The surface that this nanobody came to cover on alpha-ribazole phosphatase CobZ, from Methanomicrobia, was a patch of helices and adjoining loops. It mixed hydrophobic side chains with acidic and basic ones, and its loops contained several glycines.

Target sequence: MKLSDATLAEKTDNPDKIDRRSDHDIKEILADMGLSEEVLLSTAMELYVPHPGIETREKAEAVFRHELDVALSDPNVCILIYSGIQLEEAGKAGKLPNLSKDSYDRDLTFLICDEVLGMSIATYIAGYKGTFEFVRFDKKKPGVLKELGPFMDDVIAALIGGVSSNMYTRAGV

Starting nanobody (VHH): QLQLVESGGGLVQAGGSMRLSCAASRNIRSYSTGWHRQAPGKQRELVAKISVFKETYADSVKGRFTISRDNTKNTVYLQMNSLKVEDTAVYYCAAIDFATYESYWGQGTQVTVSS

Co-folded model of the target and the binder:
């Protein structure tokens, strides 16, 4: 199932029964944290590689913005990203189950659930190809990724990795 | 433009405490904000920084200094405990815009730790 085929846009024929407006717009939540579209874009473009259909940075940026909008129109993607936000807030507050605040602050080398979450997000957005881009962003940590906490660095790497994978796929068409 | 104004510096005896404040001219939630210091003849160095994601401290101040931020007052604080003579420096408030990577700096406040 393609991400775009499953969007809530397919349910707009009865809009007054579904209030699609939300005070919980993921794009606004991310921007409020410093993760605006411009920040996500500039981070993604640090690893951009020229490709047929996106031979220039300008073309790549246009395709990336489009694919990002598609991904963030899917509530599944939005809720998965939101879960990472909540997990990181809970970790900073010492409220994660079975993990002390001291351990969260000082030693997370044994923790892999953040990577599992990131892999799931990347796979949902772009299938197995998304996971390759997720790994690339997670290892290199370009731009804002090096400033993020343990859950958010994986979540955002997965988002921009999956979107970048779709950018290359879309451009090849 | 983001403007940053430091306050709270001065003279303190070794072993004492001091709290620096940095008032920002607008909301700083989306910035990485923090403190750098420069001792005479030394290069400016990071002391601590804070964002919505995490706090970072220089090794030389861990356990003695605490950074915090009050987003409702657009203010960043540096609580400095167990002060040492080597902490003597001009302390600068700084903010980094994630979108542009541009740095914004305050004017600095002198901290002098006497033995």
């Amino acid at each position: 199932m393609k991400l775009s085929d499953a969007t809530l846009a397919e349910k707009t024929d009865n809009p007054d029964k579904i209030d699609r407006r939300s005070d919980h717009d993921i794009k606004e939540i991310l921007a409020d944290m410093g993760l605006s579209e411009e920040v996500l874009l500039s981070t993604a473009m640090e690893l951009y590689v020229p490709h047929p259909g996106i031979e220039t940075r300008e073309k790549a940026e246009a395709v990336f913005r489009h694919e990002l909008d598609v991904a963030l129109s899917d509530p599944n993607v939005c809720i998965l990203i939101y879960s990472g936000i909540q997990l990181e807030e809970a970790g900073k507050a010492g409220k994660l189950p079975n993990l002390s605040k001291d351990s969260y602050d000082r030693d997370l080398t044994f923790l892999i659930c953040d990577e599992v979450l990131g892999m799931s997000i990347a796979t949902y957005i772009a299938g197995y190809k998304g996971t390759f881009e997720f790994v690339r962003f997670d290892k290199k940590k370009p731009g804002v990724l090096k400033e993020l906490g343990p859950f958010m660095d994986d979540v955002i790497a997965a988002l921009i990795g999956g979107v970048s994978s779709n950018m290359y796929t879309r451009a090849g068409v | 433009q983001l403007q940053l104004v430091e306050s709270g510096g001065g003279l303190v005896q070794a072993g004492g405490s001091m709290r620096l404040s940095c008032a920002a001219s607008r909301n700083i939630r989306s910035y990485s904000t923090g403190w750098h210091r420069q001792a005479p003849g030394k290069q400016r160095e990071l002391v601590a920084k804070i964002s919505v994601f995490k706090e970072t401290y220089a090794d030389s101040v861990k356990g003695r200094f605490t950074i915090s931020r009050d987003n409702t007052k657009n203010t960043v604080y540096l609580q400095m405990n167990s002060l040492k003579v080597e902490d003597t420096a001009v302390y600068y408030c700084a903010a980094i815009d994630f979108a542009t990577y541009e740095s914004y700096w305050g004017q600095g406040t002198q901290v002098t730790v006497s033995s």

Residues were numbered sequentially along each chain, not by an antibody scheme. The target's helices contributed A31, D32, M33, V39, S42, E46, E88, K92, V144, K146 and E147 to the patch, and its loops contributed G34, L35, S36, P142, G143, L148 and G149.

All structures and rankings here came from computation, not from measurement. Each step applied one or two mutations to the best design so far, called the reference. The first reference was the starting nanobody, which could not be placed on the target with confidence.

## Step 1: Position 30

The mutation S to T at position 30, in the binder's CDR1, ranked worse than the start. Threonine kept the hydroxyl and added a methyl group, but neither design had a reliable placement, so no contact could explain the loss.

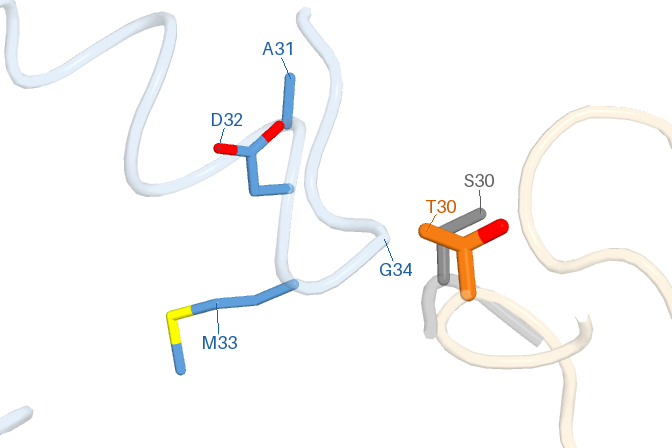
S to T at position 30, with the old side chain in gray, the new one in orange and target residues A31, D32, M33 and G34 in blue. Only one of the repeated predictions is pictured each time, with dashes for its possible hydrogen bonds; the text follows the consensus of the predictions, so the two can differ.

## Step 2: Positions 99 and 101

Two CDR3 mutations, A to M at position 99 and Y to L at position 101, were together expected to reduce affinity. The binding mode remained uncertain, leaving the cause unknown, and both were dropped.

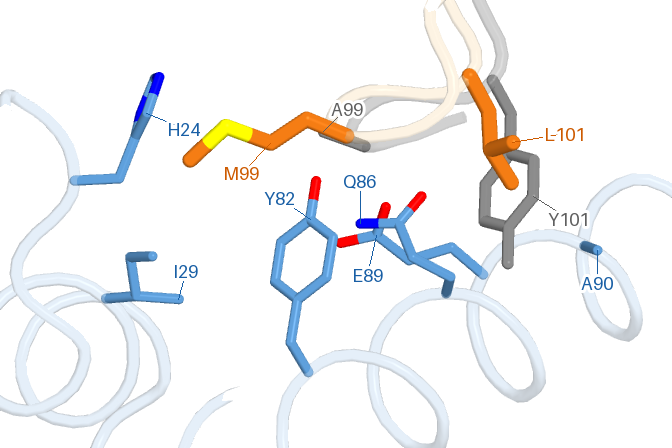
A to M at position 99 and Y to L at position 101, with the old binder laid onto the new pose near target H24, I29, Y82, Q86, E89 and A90.

## Step 3: Position 29

With R to Y at position 29, in CDR1, the nanobody was predicted to bind more weakly. A flexible, positively charged side chain gave way to an aromatic one, but neither had dependable contacts to interpret. The start remained the reference.

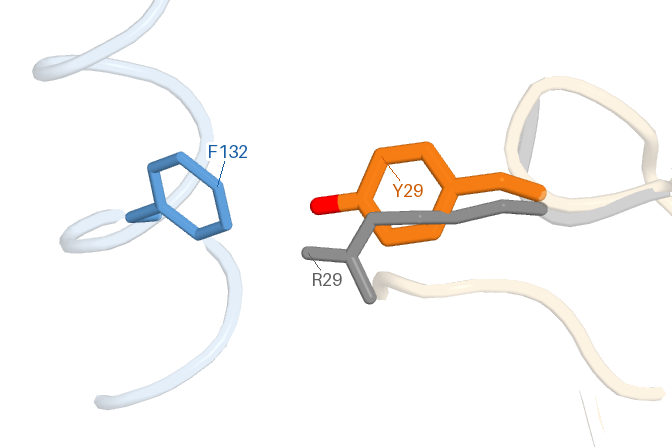
R to Y at position 29, with the old binder laid onto the new pose near target F132.

## Step 4: Position 52

In CDR2, V to L at position 52 ranked worse and was discarded. Adding a carbon to this hydrophobic side chain still left the nanobody without a well-defined position on the target.

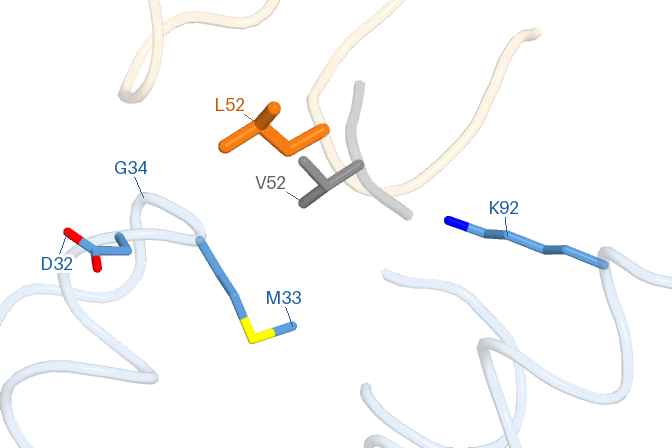
V to L at position 52, shown with target D32, M33, G34 and K92.

## Step 5: Positions 52 and 53

The pair V to I at position 52 and F to G at position 53 ranked far better. For the first time, the nanobody had a confident placement. Its I52 rested against target G34, L35 and L148, while its G53 formed a backbone-to-backbone hydrogen bond with target E147.

Isoleucine plausibly suited the two target leucines, and removing the neighboring ring may have let the main chains approach each other. Because the mutations came together, neither could take sole credit. Both entered the new reference.

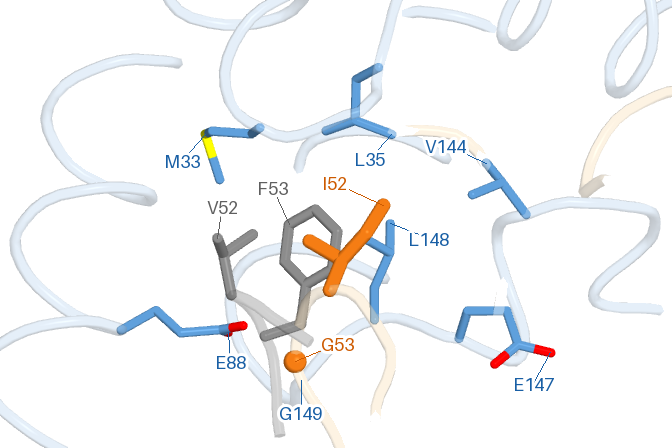
V to I at position 52 and F to G at position 53, among target M33, L35, E88, V144, E147, L148 and G149.

## Step 6: Positions 51 and 52

Combining S to T at position 51 with I to W at position 52 was expected to reduce affinity greatly. In the reference, binder S51 lay against target E147 and hydrogen-bonded to both its side chain and its backbone, next to the hydrophobic contacts of binder I52. The variant could no longer be placed reliably. Both replacements were larger, so crowding was a likely cause, and neither was kept.

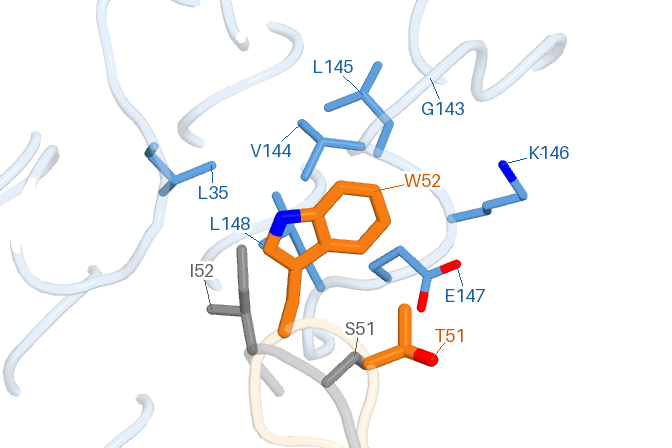
S to T at position 51 and I to W at position 52, laid onto the reference pose near target L35, V144, K146, E147 and L148.

## Step 7: Position 98

The CDR3 mutation F to T at position 98 ranked worse. The phenylalanine had packed against target V144 and E147, whereas threonine only grazed these two, along with target V39 and G143. The smaller, more polar residue probably left uncovered some surface that the ring had buried. A new contact between binder S30 and target G34 did not compensate, and the reference kept F98.

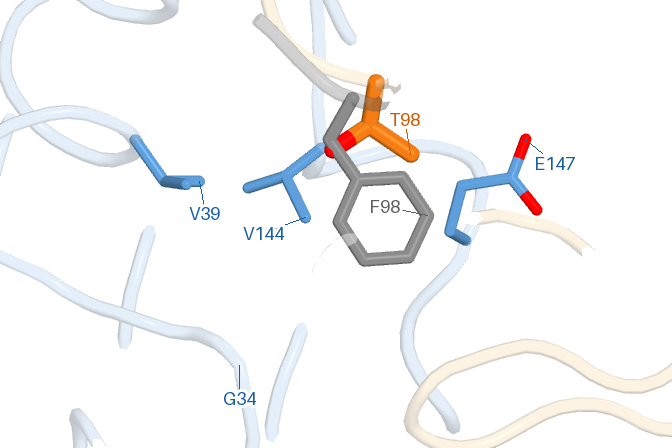
F to T at position 98, beside target G34, V39, V144 and E147.

## Step 8: Positions 32 and 53

A variant carrying S to A at position 32 and G to F at position 53 was predicted to bind more weakly. At binder position 32, serine and alanine alike made only marginal contact with target E147. The restored F53 lay against target M33, E88, K92, L148 and M152, but lacked glycine's backbone hydrogen bond to E147.

That bond may have been worth more than the added packing, although the lost hydroxyl at position 32 could also have mattered. The reference was unchanged.

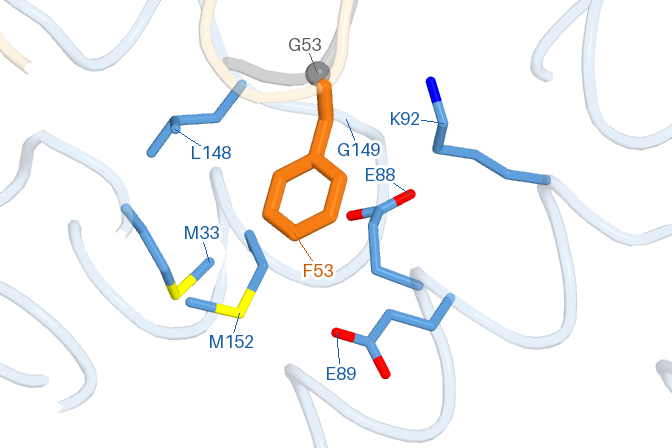
G to F at position 53, shown with target M33, E88, K92, L148 and M152.

## Step 9: Positions 49 and 51

Together, K to Y at position 49 and S to L at position 51 ranked far worse. Both original CDR2 residues had engaged target E147, the lysine through a salt bridge and the serine through hydrogen bonds. The variant had no trustworthy binding mode and was set aside. Depriving the glutamate of two polar partners while adding bulk was a plausible cause.

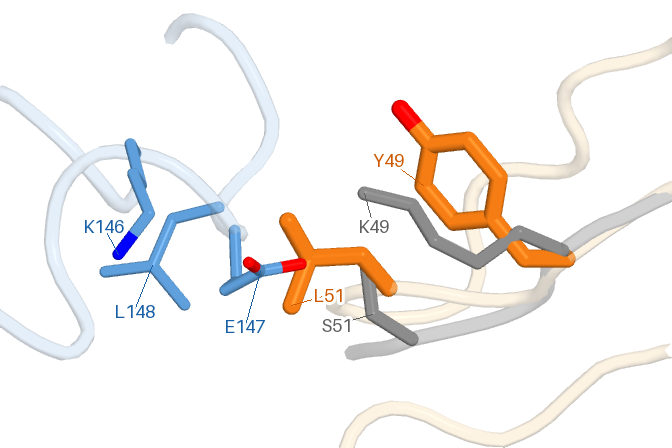
K to Y at position 49 and S to L at position 51, laid onto the reference pose beside target K146, E147 and L148.

## Step 10: Position 54

After K to D at position 54, the design was predicted to bind much more weakly. The CDR2 lysine had hydrogen-bonded to the backbone of target K146 and rested against target E147. With aspartate, the placement became uncertain. A short, negative side chain probably could not reproduce those contacts and may have been repelled by the glutamate, so the lysine stayed.

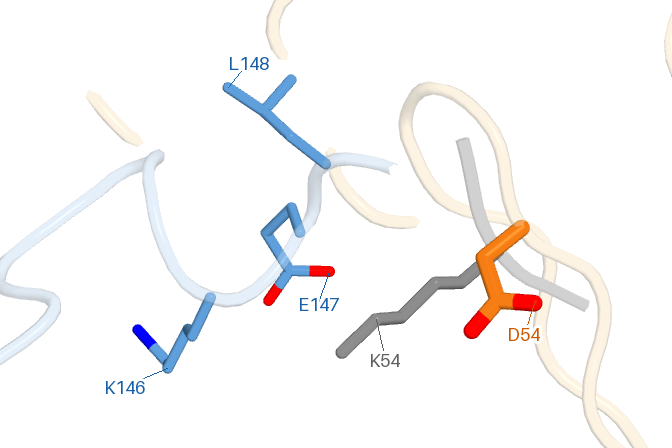
K to D at position 54, laid onto the reference pose near target K146, E147 and L148.

## Step 11: Position 30

The mutation S to E at position 30 was expected to enhance affinity. Serine had only brushed target G34, S36 and V39, but glutamate packed against G34 and V39 and hydrogen-bonded to S36. Its length appeared to bridge a gap, with methylene groups available for packing and a carboxylate to accept the bond. This design became the reference.

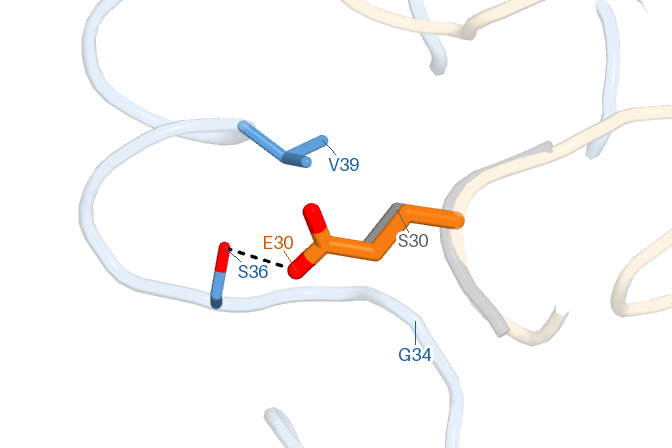
S to E at position 30, beside target G34, S36 and V39.

## Step 12: Positions 33 and 51

With T to L at position 33 and S to G at position 51, the nanobody was predicted to bind more tightly. Its CDR1 position 33 had no consistent target contact before or after. Glycine at position 51 gave up serine's hydrogen bonds and scarcely reached target E147. The backbone bond to E147 moved from binder G53 to I52, and binder K54 lost its bond to the backbone of target K146.

These contacts did not readily explain the gain. Glycine may have let CDR2 settle differently, or leucine may have acted within the nanobody. Both mutations were carried into the new reference.

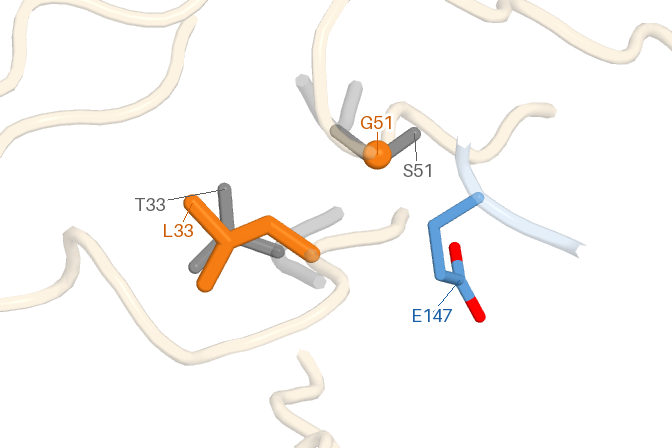
T to L at position 33 and S to G at position 51, shown with target E147.

## Step 13: Positions 54 and 98

Pairing K to N at position 54 with F to V at position 98 gave a design that ranked far worse. The lysine had lain against target E147 and L148, and the phenylalanine against target V39, V144 and E147. With both shortened, the nanobody had no dependable placement. Lost packing was a reasonable inference, consistent with steps 7 and 10, but the two effects could not be separated. Neither mutation was retained.

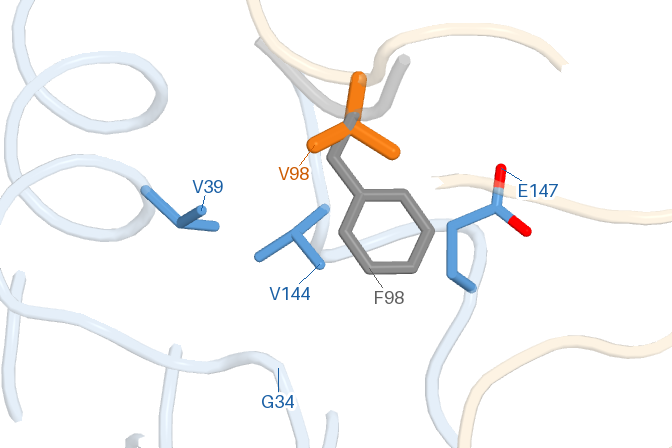
F to V at position 98, laid onto the reference pose near target G34, V39, V144 and E147.

## Step 14: Positions 32 and 53

The mutations S to H at position 32 and G to D at position 53 were expected to reduce affinity sharply. Binder S32 had by now formed a hydrogen bond to target E147, and histidine kept such a bond while adding packing. Binder G53 had only skimmed target K92 and E147. Aspartate made a salt bridge with K92 and a backbone bond with E147, and it pressed against target E88, L148 and G149.

However, this put its negative charge close to that of E88. Repulsion, the cost of burying a charge or the bulk of histidine may have outweighed the new contacts. The reference stood.

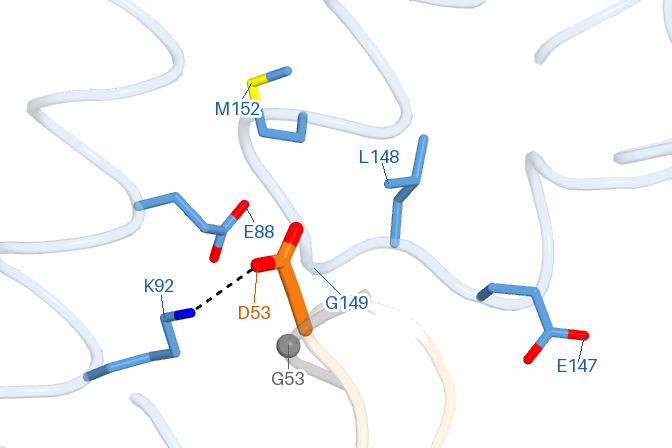
G to D at position 53, among target E88, K92, E147, L148, G149 and M152.

## Step 15: Position 30

Changing E to D at position 30 ranked far worse. Aspartate lost the hydrogen bond to target S36 and made only glancing contact with target A31, G34, S36 and V39. Elsewhere, binder G53 regained its backbone bond to target E147 and binder A99 met target V39, without making up the loss. Since the charge was unchanged, glutamate's advantage seemed to lie in its extra reach, and it was kept.

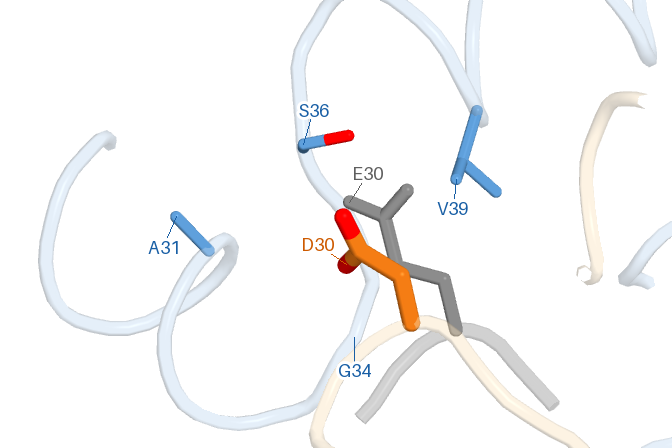
E to D at position 30, beside target A31, G34, S36 and V39.

## The final design and what the predictions favored

The best design was that of step 12, which ranked far better than the start and had a confidently predicted interface. It carried S to E at position 30, T to L at position 33, S to G at position 51, V to I at position 52 and F to G at position 53.

Final nanobody: QLQLVESGGGLVQAGGSMRLSCAASRNIREYSLGWHRQAPGKQRELVAKIGIGKETYADSVKGRFTISRDNTKNTVYLQMNSLKVEDTAVYYCAAIDFATYESYWGQGTQVTVSS

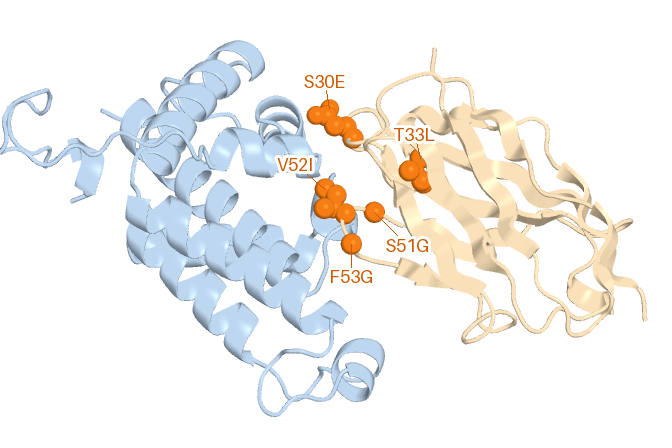
The whole final complex, with the target in pale blue, the binder in pale orange and the side chains that differ from the start as orange spheres.

The predictions favored a binder that gathered all three CDRs around target E147. Binder S32 hydrogen-bonded to it, I52 paired with its backbone, and K54 and F98 lay against it. Around this center, the preferred side chains were a medium-sized, branched isoleucine at position 52 for target M33, G34, L35 and L148, an aromatic ring at 98 for target V39 and V144, a long, positive lysine at 54, and a glutamate at 30 long enough to reach target S36. Glycines flanked I52 in the best design, although neither was tested alone.

Binder R29 added a hydrogen bond to the backbone of target D32, and binder Y101 bonded to target E46 and the backbone of G143. Neither was varied once a confident binding mode existed.

The predictions disfavored shorter side chains at binder positions 30, 54 and 98, combinations that added bulk at positions 51 to 53, and designs with an acidic CDR2 residue near target E88 or E147.